A nanobody against a DUF4911 protein from Desulfitibacter

The target was a DUF4911 domain-containing protein from Desulfitibacter, or possibly one domain of it.

Target sequence: MNFDKEISILVKVATSEIDFLNKILEGYEGTALVTTENPQEGLVRLYTALSMKTMLLELLQKLPREVKVIDITE

Starting nanobody, numbered sequentially along the chain: QVQLVESGGGLVQAGGSLRLSCAASGFTGIIGAMGWYRQAPGKEREFVAAINRFVDPTYYADSVKGRFTISRDNAKNTVYLQMNSLKPEDTAVYYCAVTESISPEPSEFYKYWGQGTQVTVSS

Folding the sequences together gives this model.
Amino acid sequence: MNFDKEISILVKVATSEIDFLNKILEGYEGTALVTTENPQEGLVRLYTALSMKTMLLELLQKLPREVKVIDITE
Amino acid sequence: QVQLVESGGGLVQAGGSLRLSCAASGFTGIIGAMGWYRQAPGKEREFVAAINRFVDPTYYADSVKGRFTISRDNAKNTVYLQMNSLKPEDTAVYYCAVTESISPEPSEFYKYWGQGTQVTVSS
């Protein structure tokens, strides 16, 4: 298994929370690239390295916001 | 239909132990976290413990730290609460709760709740 492999995590948040999510992840520079895939549905895709998967998920679960994990593409 | 079934409640002497189980069924989406809340007569429902589906950190109310242990079996969509060194103030109805959010707090994220199981700790 190549731990440097790029993966993506698709999450769903309330549309009003997209900017919050972007700003939080911007503050953790180098953890993930954030792309708003469907702003009307609150769908945001996070690109990261496989080796960073657990750290990213731990960051998300500590947010004071509802964040639903829709899919993890490895 | 989503169902949460708690089991393992009962009457126990102070200092004793109980193990609660909660099985989720009928769920079509991804469970983000599962947790336990409790409510004693005349009090607000309070958080007890929670566990995330994706990562291992567990969360406990200060009043139960060191005495209660939450664990999960993701294959069965089941969460367990091992309750040791029980005290009379632990007497309450214990509710299992499930959220689709990866964040296991606060209680407003939990959209699915069980019917509750009574735990009674006698002196």

All structures and outcomes here were computed, and none was confirmed by experiment.

The verdict on Glu100Pro + Ser101Gly + Ile102Gly + Phe109Ser was much weaker predicted binding than the baseline, the best design so far and at this point the starting nanobody. All four changes lay in the binder's CDR3 loop. Glu100 had formed a salt bridge with target Lys68, Ser101 had rested on target Glu66, and Phe109 on target Arg65 and Glu66. Ile102 had packed against target Leu57, Leu60, Gln61, Val67 and Val69, with a backbone-to-backbone hydrogen bond to Val67. The variant could not be placed reliably, plausibly because so much charge and hydrophobic bulk went at once.

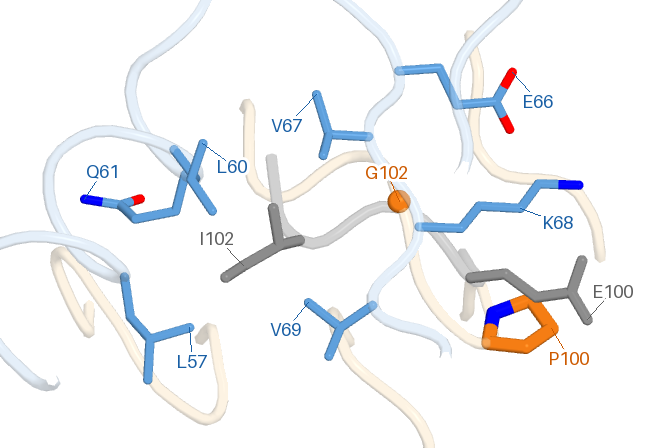
Ile102Gly and Glu100Pro on the baseline pose near target Leu57, Val67 and Lys68, with old side chains gray, new ones orange and target residues blue. Here and below, any dashes link polar atoms that lie close in one sampled model; the description keeps to bonds found in a majority of the models.

Within the binder, Ile30Leu + Asn52Tyr + Ile102Ala + Phe109Glu sharply decreased predicted affinity. Ile30 in CDR1 had only grazed target Val69 and Ile70, and Asn52 in CDR2 had only grazed target Gln61. No dependable pose emerged. Alanine would fill little of the space held by Ile102, and Glu109 would bring a like charge toward target Glu66, but neither effect was isolated.

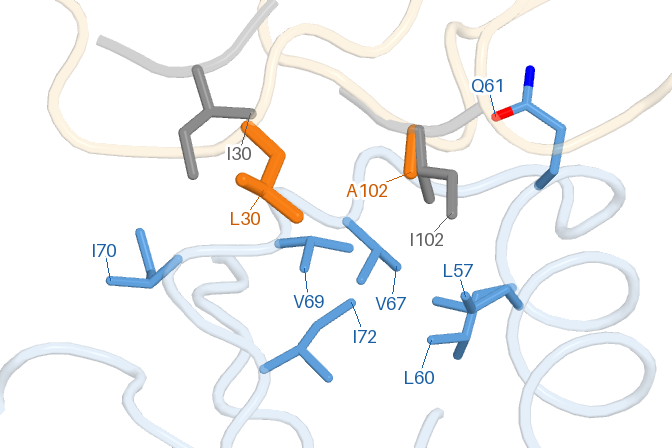
Ile102Ala and Ile30Leu with target Leu57, Leu60, Val67, Val69 and Ile70.

With Val55Lys + Pro57Arg + Phe109Tyr + Lys111His, the binder was predicted to bind far more loosely. In CDR2, Val55 had packed on Leu57, Glu58 and Gln61 of the target's helix, while Pro57 brushed Gln61. Lys111 in CDR3 had sat near the like charge of target Lys68. The new contacts were uncertain, though two long, charged side chains may have suited this partly hydrophobic helix face poorly.

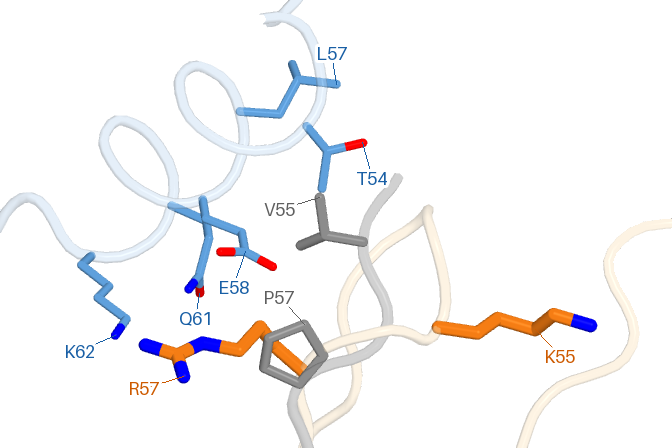
Val55Lys and Pro57Arg on the baseline pose beside target Leu57, Glu58 and Gln61.

For Ser101Gln + Lys111Asn, the verdict was greatly reduced predicted binding, without a trustworthy pose. Removing the binder's positive charge near target Lys68 might have been expected to help. Glutamine may have crowded target Glu66 where the small serine had fitted, but the contacts did not settle the cause.

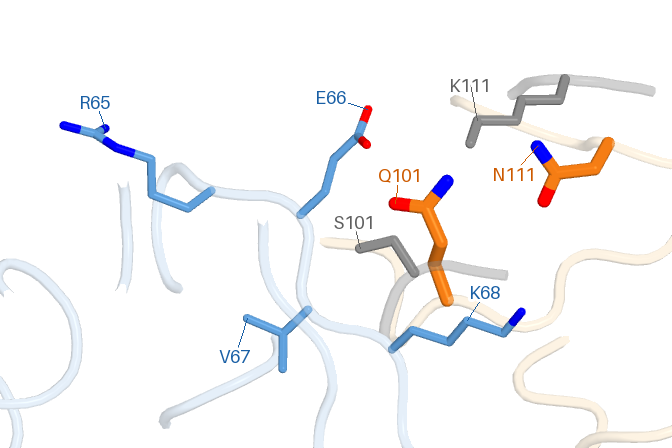
Ser101Gln and Lys111Asn near target Glu66 and Lys68.

The changes Val55Ile + Tyr59His + Glu100Phe + Phe109Ser lowered predicted affinity steeply and left the binder's position unresolved. Tyr59 in CDR2 had hydrogen-bonded to target Gln61, which the shorter histidine might not reach. Phenylalanine could not form a salt bridge with target Lys68, and serine offered no ring to lay against target Arg65 and Glu66. Any of these could have contributed.

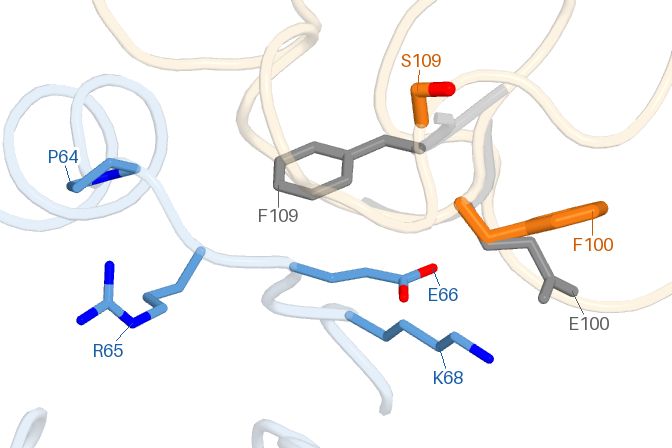
Glu100Phe and Phe109Ser on the baseline pose near target Arg65, Glu66 and Lys68.

The design with Ile30Leu + Phe54Leu + Glu100Thr + Ile102Leu was modelled as binding much more loosely, with no settled arrangement. Phe54 in CDR2 had lain on Val69 and Ile72 of the target's strand. The three leucines kept their positions hydrophobic but altered their shapes, while threonine gave up the charge that had paired with target Lys68.

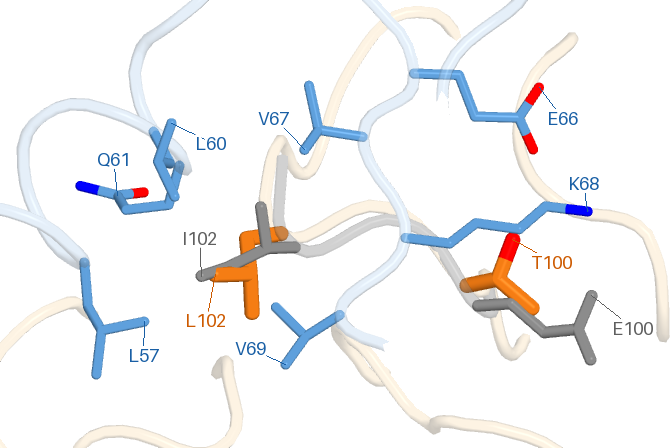
Ile102Leu and Glu100Thr on the baseline pose with target Leu57, Val67, Lys68 and Val69.

The computed verdict on Phe54Leu + Lys111Tyr was a large loss of binding. Again the binder had no clear pose, even with the like charge near target Lys68 removed. Leucine may have covered target Val69 and Ile72 less well than a flat ring, although the bulky Tyr111 could also have been responsible.

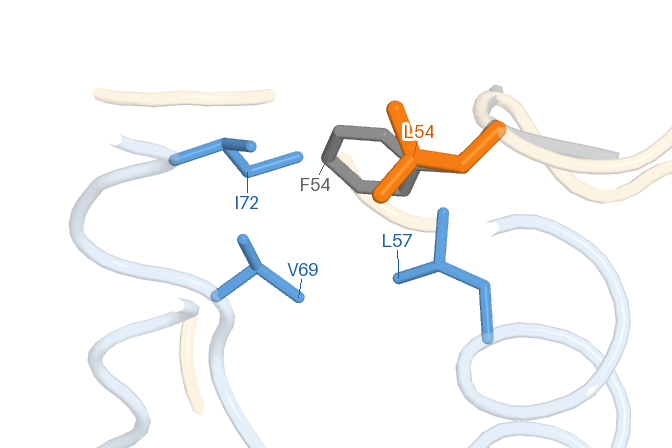
Phe54Leu on the baseline pose beside target Leu57, Val69 and Ile72.

In the binder, Phe54Pro + Ser101Thr markedly decreased predicted affinity, and no credible complex formed. Proline removed the aromatic contact with the target's strand and would constrain the CDR2 backbone. Threonine added a branch where serine had met target Glu66. The two effects could not be separated.

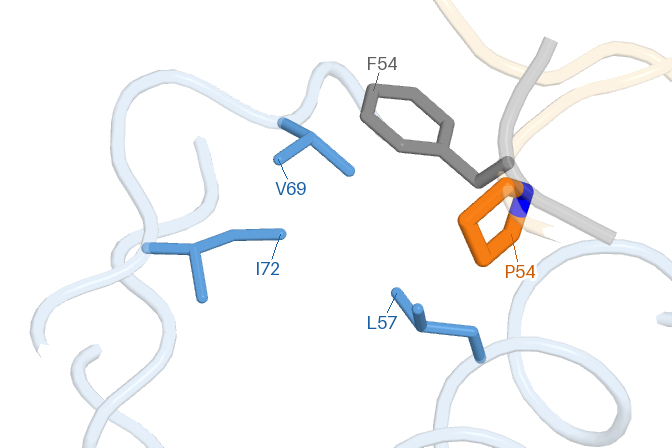
Phe54Pro on the baseline pose beside target Leu57, Val69 and Ile72.

Carrying Ser101Gly + Phe109Tyr, the binder was expected to hold the target far more loosely. Both original residues had touched target Glu66, and their replacements could not be located with confidence. Tyrosine preserved the ring, whereas glycine removed a side chain and may have made CDR3 too flexible. The starting nanobody remained the baseline.

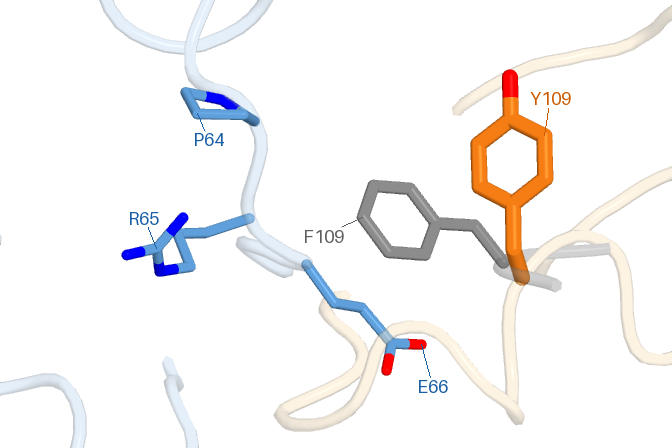
Phe109Tyr on the baseline pose near target Pro64, Arg65 and Glu66.

The verdict on Ile30Leu + Pro57Thr was improved predicted binding. Where Ile30 had only skimmed the target's strand, Leu30 packed on Val69. Where Pro57 had merely brushed target Gln61, Thr57 packed against it and formed a hydrogen bond, which proline's side chain cannot do. Two marginal contacts had become firmer, and either or both may have supplied the gain. This design became the baseline.

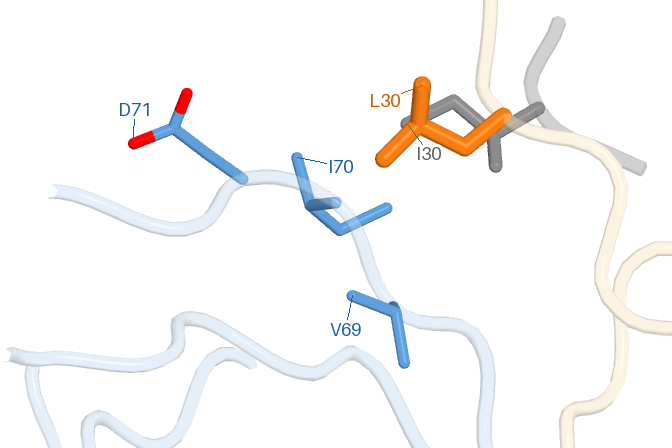
Ile30Leu beside target Val69, Ile70 and Asp71.

On its own, Phe54Ala greatly decreased the binder's predicted affinity. The ring had packed on target Val69 and Ile72, and with only a methyl group in its place no reliable pose was found. This single change suggested that the interface depended on covering that hydrophobic patch.

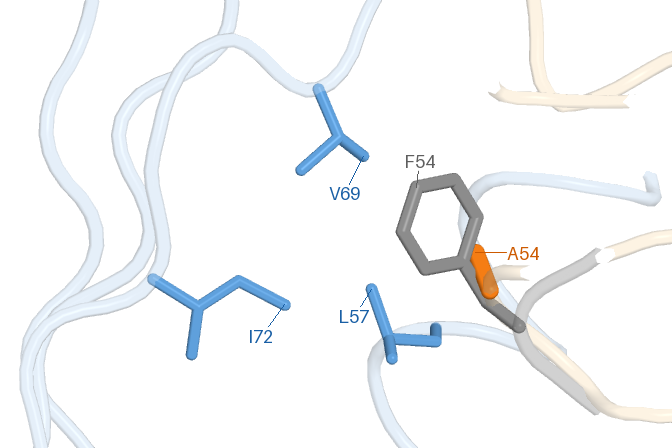
Phe54Ala with target Leu57, Val69 and Ile72.

With Phe54Met, the binder was predicted to bind much more loosely, and its placement was again doubtful. Methionine is large and hydrophobic, but flexible and without a flat face. Together with the alanine result, this implied that target Val69 and Ile72 favored the ring's shape as well as its nonpolar character.

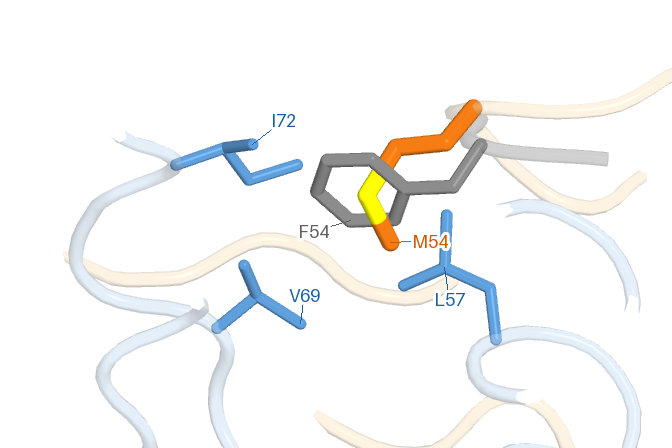
Phe54Met on the baseline pose with target Leu57, Val69 and Ile72.

For Thr57Ile + Ile102Val, the verdict was severely reduced predicted binding, with no convincing pose. Isoleucine lacked the hydroxyl with which Thr57 could bond to target Gln61. Valine, one carbon smaller than Ile102, may have left a gap between the target's helix and its Val67 and Val69. Neither change was tested alone.

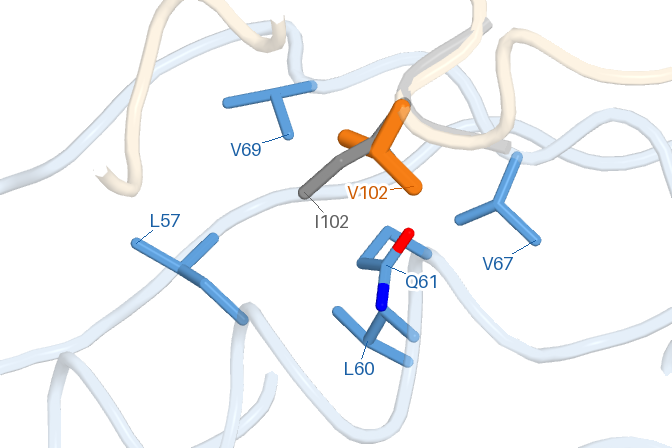
Ile102Val among target Leu57, Leu60, Gln61, Val67 and Val69.

Within the binder's CDR3, Ser103Asn increased predicted affinity. In the baseline, Ser103 had packed on target Gln61 and hydrogen-bonded to the backbone of Gln61 and Leu63. Asn103 kept the packing and the Leu63 bond but lost the other. An amide can suit exposed backbone at a helix end, yet these contacts did not explain the gain. The change joined the baseline.

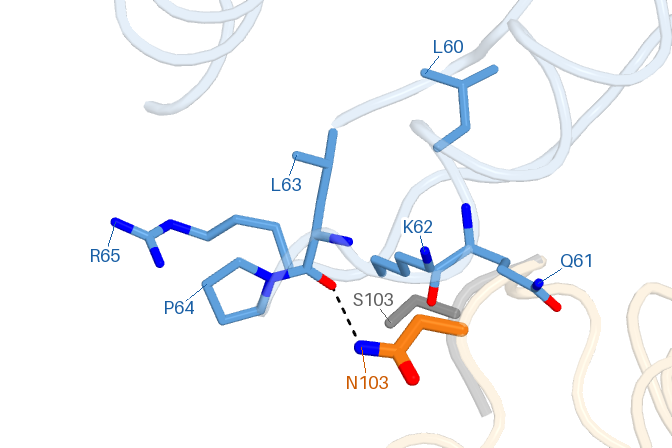
Ser103Asn near target Gln61, Lys62 and Leu63.

The design with Phe54Leu + Thr57Ser + Glu100Arg + Ile102Leu was computed to bind far more loosely and had no secure pose. Phe54 had by now also been touching target Leu57, so its replacement and that of Ile102 reshaped adjoining hydrophobic contacts. Serine kept a hydroxyl for target Gln61, but arginine put a positive charge where glutamate had attracted target Lys68, probably adding repulsion.

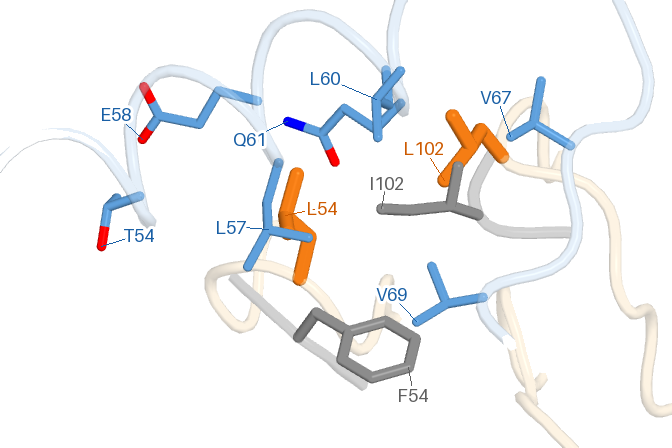
Ile102Leu and Phe54Leu on the baseline pose with target Leu57, Leu60, Val67 and Val69.

The verdict on Ala33Gly + Arg53Ser + Val55Leu + Phe109Tyr was stronger predicted binding. Binder positions 33 in CDR1 and 53 in CDR2 made no steady target contact before or after. Val55 had been packing on target Leu57 and Glu58, and the longer Leu55 also reached Gln61. Tyr109 gave up target Arg65 but stayed on Glu66 and hydrogen-bonded to its backbone. Meanwhile, binder Thr57 lost its contacts with target Gln61, and Asn103 its bond to target Leu63. No single change could be credited, but tyrosine was evidently tolerated at 109, suggesting that its earlier partners had caused those losses. All four changes entered the baseline.

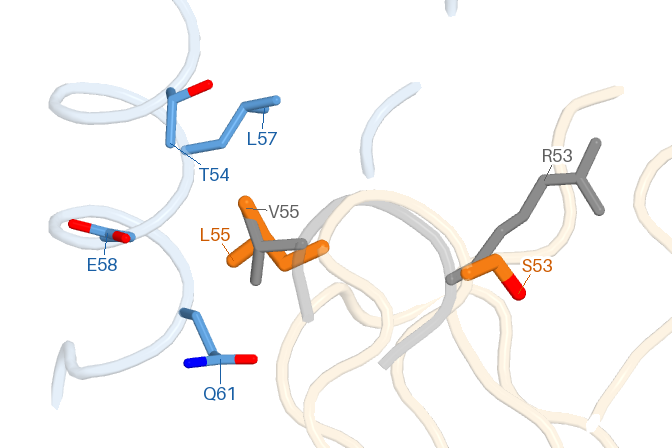
Val55Leu and Arg53Ser near target Thr54, Leu57, Glu58 and Gln61.

In the binder, Glu105Leu + Ser107Glu left predicted affinity about the same. Neither CDR3 position touched the target steadily with either side chain, which probably explained the indifference. Binder Leu55 lost its contact with target Gln61 at no evident cost. The changes were not kept.

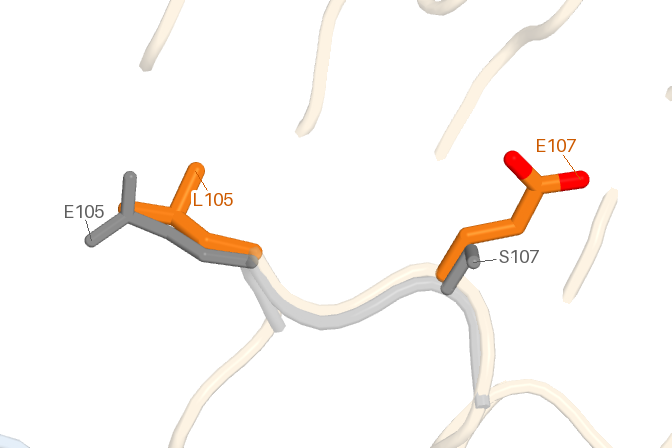
Glu105Leu and Ser107Glu, with no target residue close enough to be drawn.

The best design overall carried Ile30Leu + Ala33Gly + Arg53Ser + Val55Leu + Pro57Thr + Ser103Asn + Phe109Tyr. It had a confidently modelled interface and was predicted to bind far better than the starting nanobody.

Final sequence: QVQLVESGGGLVQAGGSLRLSCAASGFTGLIGGMGWYRQAPGKEREFVAAINSFLDTTYYADSVKGRFTISRDNAKNTVYLQMNSLKPEDTAVYYCAVTESINPEPSEYYKYWGQGTQVTVSS

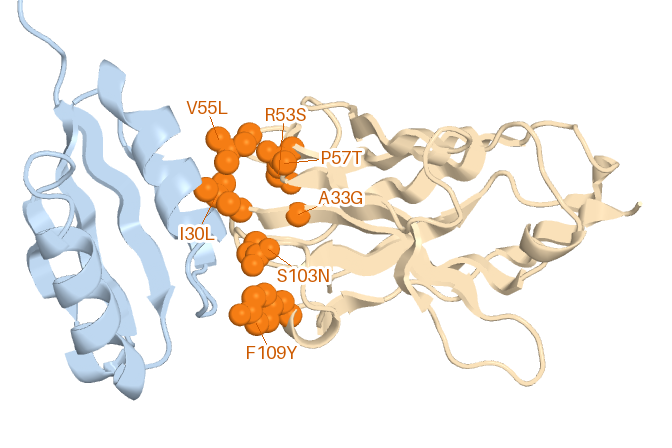
The final complex, with the target pale blue, the binder pale orange and side chains that differ from the start as orange spheres.

The predictions favored a binder that covered the hydrophobic surface between the target's helix and strand. The clearest preference was for binder Phe54 on target Val69 and Ile72, since alanine and methionine each fared badly alone. Binder Ile102 reached across both elements and bonded to the backbone of Val67. Every design replacing it, or breaking the salt bridge from binder Glu100 to target Lys68, fell sharply, though always alongside other changes.

Around that core, the predictions favored leucines at binder positions 30 and 55, on the strand and helix respectively. Binder Asn52 and Tyr59 supplied hydrogen bonds to target Gln61, while the small Ser101 and aromatic Tyr109 met target Glu66. Thr57 and Asn103 arrived with predicted gains but made no steady contacts in the final complex. The modelling argued against removing the ring at 54 and, less directly, against reshaping 102, losing the acid at 100 or replacing the serine at 101. No design that removed the like charge at binder Lys111 was favored, and changing the non-contacting positions 105 and 107 brought no predicted benefit.